The target is a transposase IS200-like domain-containing protein from Bacillales.

Target sequence: MTRRREFNPDSYYHVIMRGNNRQPIFSTKEDMNELKRAFLYTHKRYPFTILAWCFMTNHYHILIKPKEDSLSKIMSMVNRRYSYSYSKRFNHVGRIYQRRFFAKEIASAHGLLVVSSYIHRNPIQTSTPLVTRLAHYPYSSFPYYWNEDLPAPPFLDRSFLSTLMPFPHEKTNASYCQYCLKYRQKVEEDMKTEELETPEM

Its binding site spans several strands, nearby helices and arginine-rich loops. The binder is a 73-residue minibinder.

Starting sequence: MTFLEDLEKLFPDFGFANARVVDLDDDDEDLSEEEIFRAYVRHNPDLVEQFPRAKALVKAYAEKHGITGYEEE

Predicted structure:
């Protein structure tokens, strides 16, 4: 008999949803907007909060607080709503997503910064980058952090991550965005130093 | 040491110690260690692609436990 642990309503979860057989879940750019609409629809039913998202061609990432023991219900409704829209437009039958998803509880302030930066950087960290600048990828939450005048969806909390910025960094979205932009460079520099210490034949 | 424990050491901030595979139909099943391994590789390709130590861990675990076909999913 299978036992399911409840989701902690006060925790943030890194969730990854993937398409079947490595197939795209977005056939057009409008499909990415349809997924955003599915989250908007679902948000009217469940009081969840998202700190970060990124929609990629065959999968998407979110960093979500469900606020109730409702994460599986949230994901089911979002995916069903999107699948219905997709099926109507493309005369498709059957599921377009994997039946299962991963949920990883992120328990620390530092972890939220690291994971949110990882999510936001995905469009430039693939083997074939989707954009050259993070602020120009419209299918992630990063543009809303970059430009606070951009009207955000009601499920986005773009004010919390900046409060986690450690001294000596300012607790602002500008500081958070610089952290995201510089994270990869620092890791690459550390890797260079480590490789120079490795003998070559 | 389990695969999730090795991942937690490599990525201490990514929540691997408390990771869960959740069925959308709410039909939870006990997963074997091999099923957990395959699910993580399938759903975390970005980490495996970007970090050589993660790629090496996946390969070493698969070799140790005789797991094949996980790269084709």
């Amino acid at each position: 008999m299978t036992r399911r642990r409840e989701f902690n309503p006060d925790s943030y979860y890194h969730v990854i949803m993937r398409g079947n057989n490595r197939q795209p879940i977005f056939s057009t750019k409008e499909d990415m907007n349809e997924l955003k609409r599915a989250f908007l629809y679902t948000h009217k039913r469940y009081p969840f909060t998202i700190l970060a998202w990124c929609f990629m061609t065959n999968h998407y990432h979110i960093l979500i607080k469900p606020k109730e023991d409702s994460l599986s219900k949230i994901m089911s409704m979002v995916n069903r709503r999107y699948s219905y829209s997709y099926s109507k437009r493309f005369n498709h039958v059957g599921r377009i997503y994997q039946r299962r998803f991963f949920a990883k509880e992120i328990a620390s302030a530092h972890g939220l910064l690291v994971v949110s930066s990882y999510i936001h950087r995905n469009p430039i960290q693939t083997s074939t980058p989707l954009v050259t600048r993070l602020a120009h990828y419209p299918y992630s939450s990063f543009p809303y952090y970059w430009n606070e005048d951009l009207p955000a969806p009601p499920f986005l909390d773009r004010s919390f991550l900046s409060t986690l910025m450690p001294f000596p960094h300012e607790k602002t979205n500008a500081s958070y965005c610089q952290y995201c932009l510089k994270y990869r460079q620092k890791v690459e520099e550390d890797m260079k130093t480590e490789e120079l210490e490795t003998p070559e034949m | 040491m389990t695969f999730l424990e090795d991942l937690e050491k490599l990525f201490p901030d990514f929540g691997f110690a408390n990771a869960r595979v959740v069925d959308l139909d709410d039909d939870d099943e006990d997963l074997s260690e091999e099923e957990i391994f395959r699910a993580y590789v399938r759903h975390n390709p970005d980490l495996v692609e970007q970090f050589p130590r993660a790629k090496a861990l996946v390969k070493a675990y698969a070799e140790k436990h005789g797991i094949t076909g996980y790269e084709e999913e």

At the start, the binder's strand, Arg20 to Asp23, pairs with the target strand around Phe101 and Ala103. Binder helix 2 lies against target Phe102, and helix 3 against target Tyr118. All structures and outcomes here are computed, and none has been confirmed by experiment.

## Step 1: Position 15

Problem: What happens when the binder's loop takes the substitution Gly15 to Arg?

Solution: The variant is predicted to bind more weakly, so glycine stays. Gly15 only grazes target Lys104, Glu105 and Ile106, and the variant cannot be placed reliably. The loop may need glycine's small size or backbone freedom.

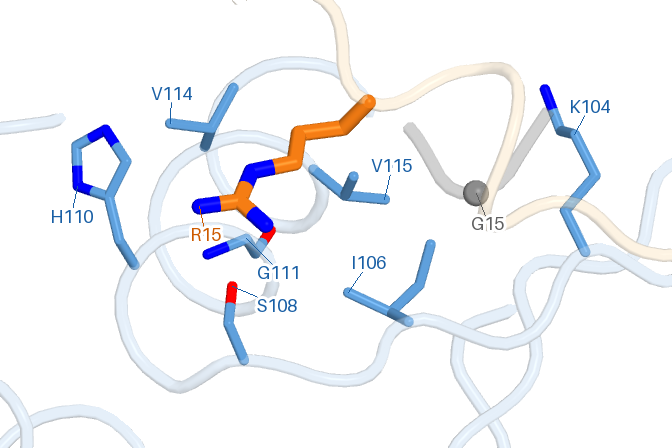
Gly15 to Arg overlaid on the earlier pose near target Lys104, Ile106 and Val114, with the old residue gray, the new one orange and target residues blue. Throughout, dashed lines are the polar contacts of just the one model drawn; a bond that most other predictions lack is treated as absent in the text.

## Step 2: Positions 14 and 72

Problem: How does the binder fare with Phe14 to Ser and Glu72 to Asn together?

Solution: Predicted binding weakens, and neither is kept. Phe14 rests on target Val114, Val115 and Tyr118, whereas Glu72 has no lasting contact. Losing that hydrophobic cover is the likelier cause, but the variant's pose is uncertain and neither substitution is tested alone.

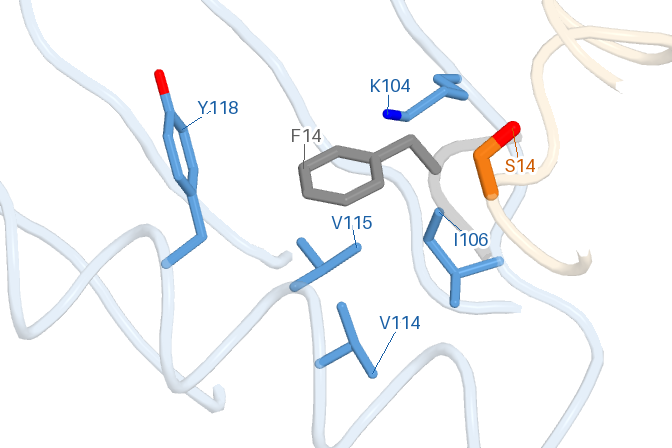
Phe14 to Ser beside target Val114, Val115 and Tyr118.

## Step 3: Position 51

Problem: Does a larger ring, Phe51 to Trp, make a difference to the binder?

Solution: It is predicted to bind about as tightly, so Phe51 remains. The ring trades target Val187 for Tyr118, while binder Leu47 stops packing against Tyr118. Contacts seem to be redistributed with no net benefit.

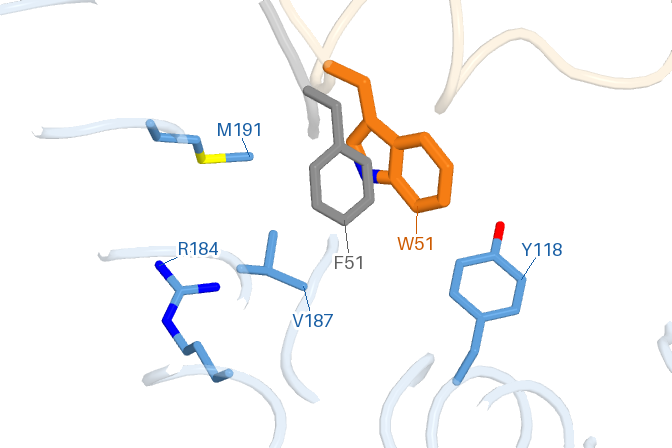
Phe51 to Trp with target Tyr118, Val187 and Met191.

## Step 4: Positions 19 and 71

Problem: What follows from Ala19 to Tyr and Glu71 to Tyr, both in binder loops?

Solution: The pair is predicted to bind more weakly and is dropped. Ala19 sits against target Lys104, and Glu71 has no regular partner. Tyrosine might crowd position 19, though the variant gives no trustworthy pose and either substitution could be responsible.

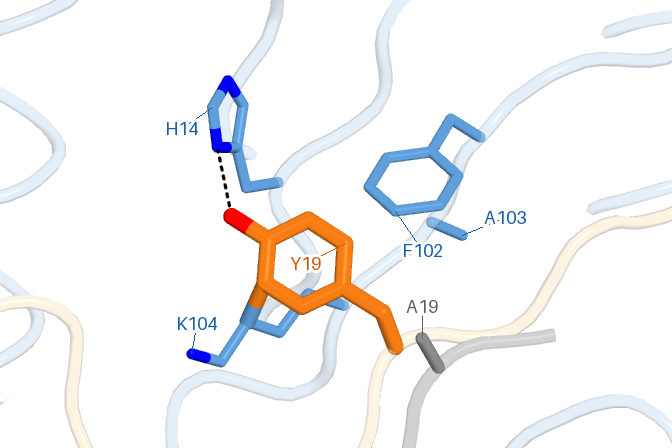
Ala19 to Tyr near target Phe102, Ala103 and Lys104.

## Step 5: Position 73

Problem: Glu73 to Arg reverses the charge of the binder's C-terminal side chain. Does it matter?

Solution: Predicted binding hardly changes, and Glu73 stays. Glutamate only brushes target Arg22. Arginine makes a backbone hydrogen bond there but brings its positive charge near target Arg18, and binder Glu29 loses its salt bridge to target Arg100. These effects may cancel.

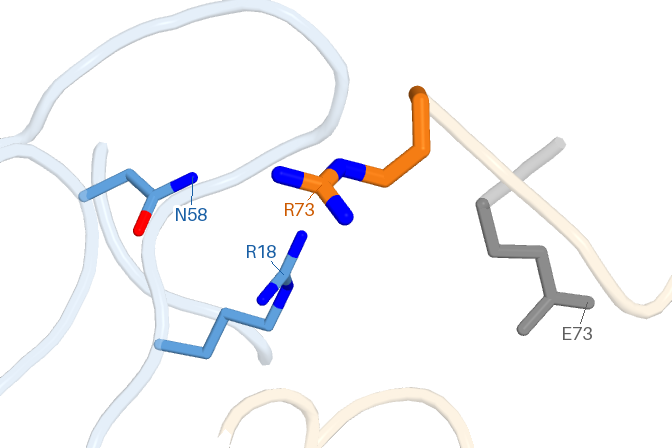
Glu73 to Arg near target Arg18 and Asn58, with the earlier binder overlaid on the new pose.

## Step 6: Position 71

Problem: What does shortening a binder acid, Glu71 to Asp, do?

Solution: The modelled affinity is much the same, so the substitution is not adopted. Neither side chain holds on to the target. Binder helix 3 picks up contacts, including Gln50 with target Asn122, without evident benefit.

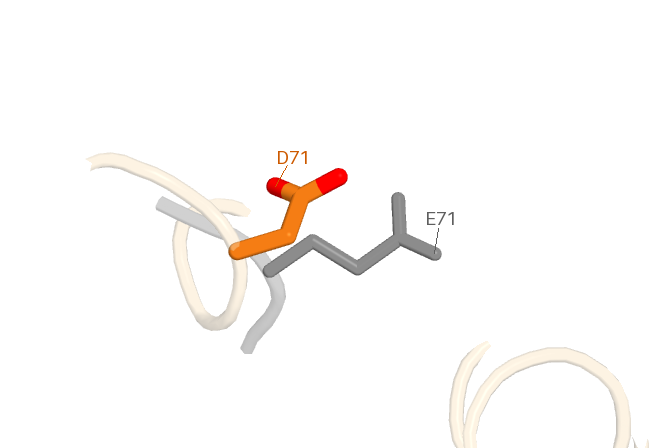
Glu71 to Asp, with no target residue near enough to draw.

## Step 7: Position 47

Problem: How does Leu47 to Phe, in binder helix 3, affect the design?

Solution: It is predicted to bind far more tightly and becomes the best design so far. Both residues lie against target Tyr118 and make a backbone hydrogen bond to it, but a flat aromatic ring may fit the tyrosine better. Elsewhere, binder His43, Asp46 and Gln50 gain contacts with target Ile16, His59 and Asn122, respectively. The last two also appear in step 6, so they are unlikely to explain the gain alone.

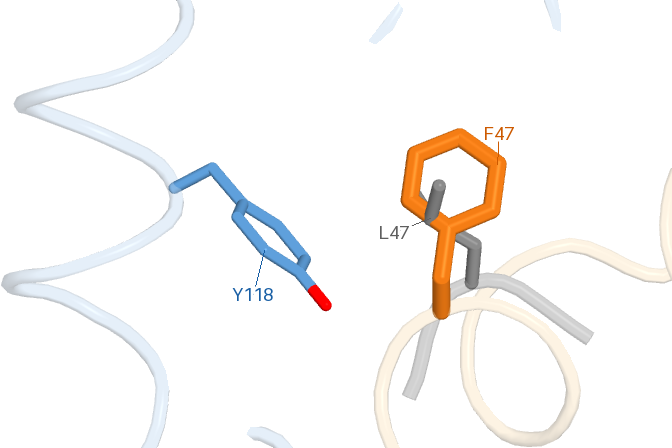
Leu47 to Phe beside target Tyr118.

## Step 8: Positions 14 and 24

Problem: With Phe47 in place, what do Phe14 to Asp and Leu24 to Tyr do to the binder?

Solution: Far weaker binding is predicted, and both are discarded. Phe14 covers the target's Val114 patch, while Leu24 nestles among target Met17, Met75, Ser76, Arg99 and Phe101. No dependable pose emerges. A charge on the first surface or extra bulk at the second could each be costly.

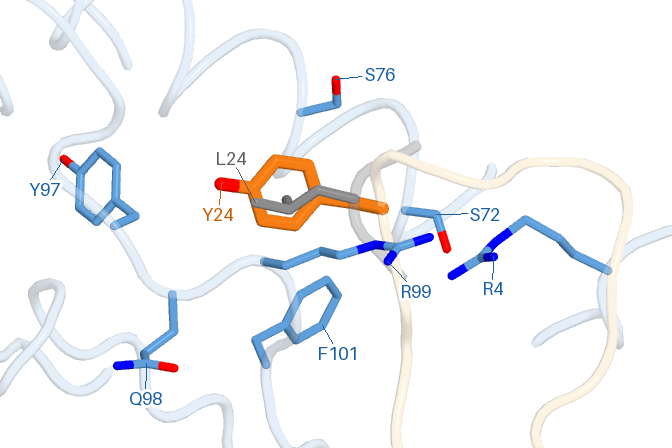
Leu24 to Tyr among target Ser72, Ser76, Arg99 and Phe101.

## Step 9: Position 52

Problem: What is the effect of Pro52 to Gly in binder helix 4?

Solution: This variant is predicted to bind far more weakly, so proline stays. Contacts do not explain it, since Pro52 has no stable target partner and the variant's placement is unresolved. Rigid proline may hold the local fold in a way that flexible glycine cannot.

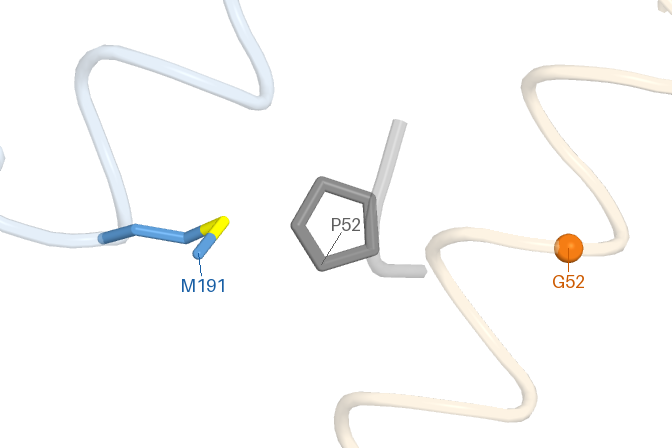
Pro52 to Gly overlaid on the earlier pose near target Met191.

## Step 10: Position 43

Problem: How does the binder respond to His43 to Gln in helix 2?

Solution: Predicted binding tightens, and Gln43 is carried forward. Histidine touches target Ile16, Gln98 and Phe102 and hydrogen bonds to the backbone of target Arg100. Glutamine keeps the Phe102 and Arg100 contacts, adding a hydrogen bond to Gln98 and a backbone one to target Arg18. These bonds may contribute, as may new packing of binder Ile36 against target Phe102.

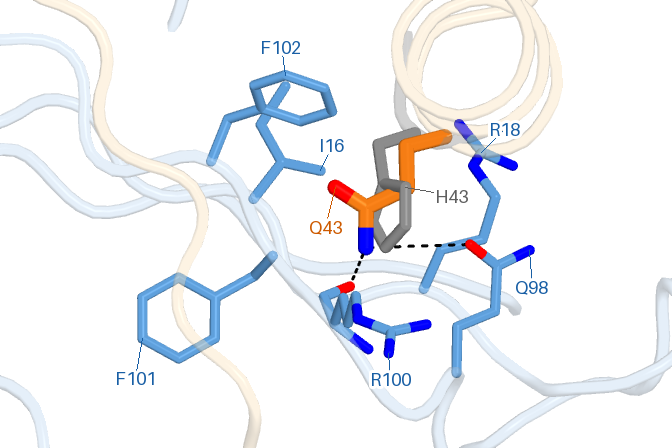
His43 to Gln among target Arg18, Gln98, Arg100 and Phe102.

## Step 11: Position 16

Problem: What comes of Phe16 to Lys in the loop before the binder's strand?

Solution: The design is predicted to bind far more weakly, and Phe16 is retained. Its ring lies against target Lys104. Lysine would put one positive charge beside another, a plausible penalty, although the variant has no reliable pose to show it.

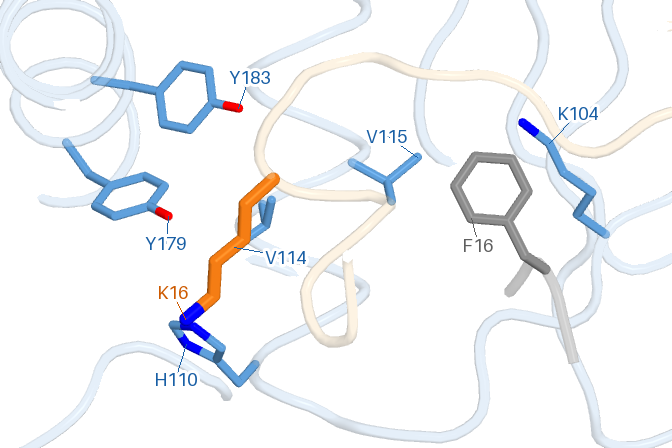
Phe16 to Lys overlaid on the earlier pose near target Lys104, Val114 and Tyr183.

## Step 12: Position 47

Problem: How does a flexible hydrophobic side chain, Phe47 to Met, serve the binder?

Solution: Weaker binding is predicted, so Phe47 stays. Methionine still reaches target Tyr118, but binder Asp46 loses its hydrogen bond to target His59. With both leucine and methionine trailing phenylalanine, ring shape appears to matter beyond hydrophobicity.

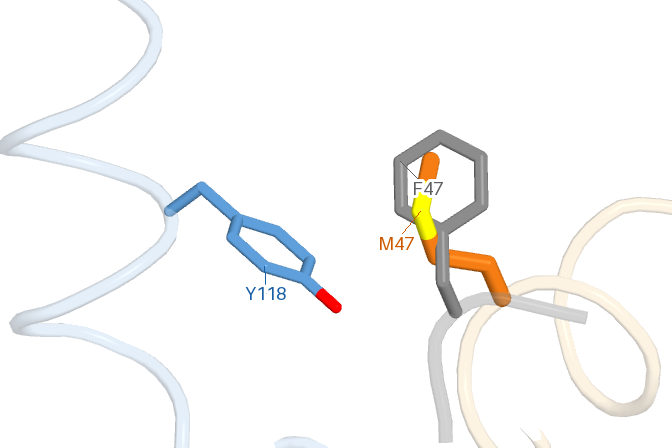
Phe47 to Met beside target Tyr118.

## Step 13: Positions 14 and 22

Problem: What happens when the binder takes Phe14 to Tyr and Val22 to Leu?

Solution: It is predicted to bind far more weakly, and neither is kept. Phe14 meets the target's Val114 patch. Val22 touches target Phe7, Ser72 and Phe101, pairing backbones with the last. An added hydroxyl or a longer strand side chain might spoil the fit, but the pose is uncertain and their effects cannot be separated.

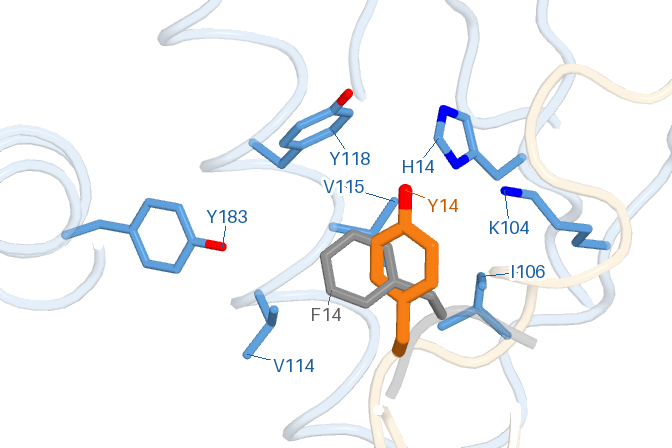
Phe14 to Tyr overlaid on the earlier pose near target Val114, Val115 and Tyr118.

## Step 14: Positions 6 and 43

Problem: What do Asp6 to Gln and Gln43 to Tyr, both in binder helices, do together?

Solution: The pair is predicted to bind more tightly, and both join the best design so far. Position 6 has no steady target contact before or after. Tyr43 gives up glutamine's hydrogen bonds and packs against target Ile16, Arg18, Phe101 and Phe102. Broader packing is a reasonable explanation, though a contribution from Gln6 cannot be excluded.

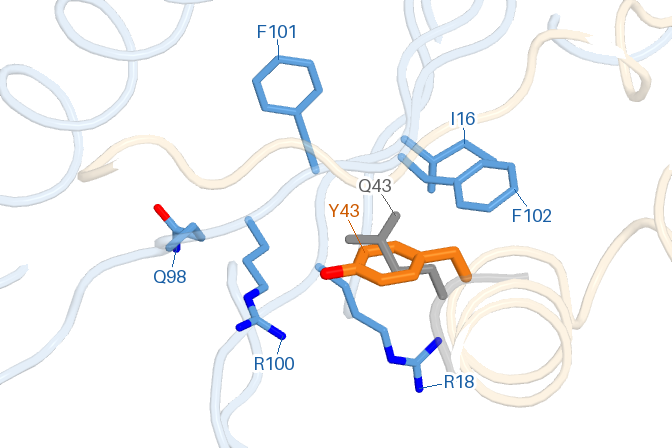
Gln43 to Tyr among target Ile16, Arg18, Phe101 and Phe102.

## Step 15: Position 40

Problem: Does removing a hydroxyl from binder helix 2, Tyr40 to Phe, matter?

Solution: Tighter binding is predicted, and Phe40 is kept. Either ring only skims target Phe102, so direct contacts do not explain the result. Elsewhere, binder Leu24 gains target Ser72 and binder Asp27 leaves target Arg5, perhaps reflecting a small shift in seating.

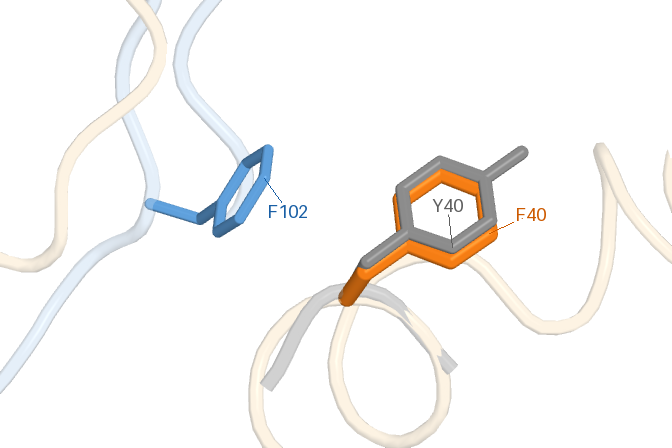
Tyr40 to Phe near target Phe102.

## What the target wants

The best design overall comes from step 15. It carries Gln6, Phe40, Tyr43 and Phe47, and is predicted to bind far more tightly than the start.

Final sequence: MTFLEQLEKLFPDFGFANARVVDLDDDDEDLSEEEIFRAFVRYNPDFVEQFPRAKALVKAYAEKHGITGYEEE

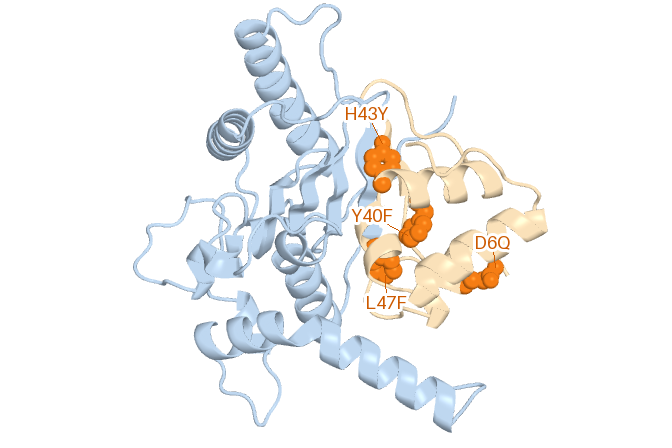
The final complex, with the target pale blue, the binder pale orange and side chains that differ from the start as orange spheres.

The predictions favor a binder whose strand pairs with target Phe101 and Ala103. Binder Val22 and Leu24 supply hydrophobic packing there, while acidic Asp23 and Asp25 meet the target's Arg99 and Arg100 stretch. In helix 3, binder Asp46 hydrogen bonds to target His59 and His61, and binder Gln50 to target Asn122.

Around this frame, the predictions favor aromatic binder residues: Phe47 on target Tyr118, Phe14 on the Val114 patch and Phe16 against Lys104. At binder position 43, glutamine outranks histidine, and tyrosine does better still when accompanied by Gln6. Phe40 and Pro52 are preferred despite little direct contact.

They disfavor a positive charge at binder position 15 or 16, glycine at 52, and leucine or methionine at 47. More polar residues at 14 and larger ones at 19, 22 or 24 also look risky, although that evidence comes only from paired substitutions.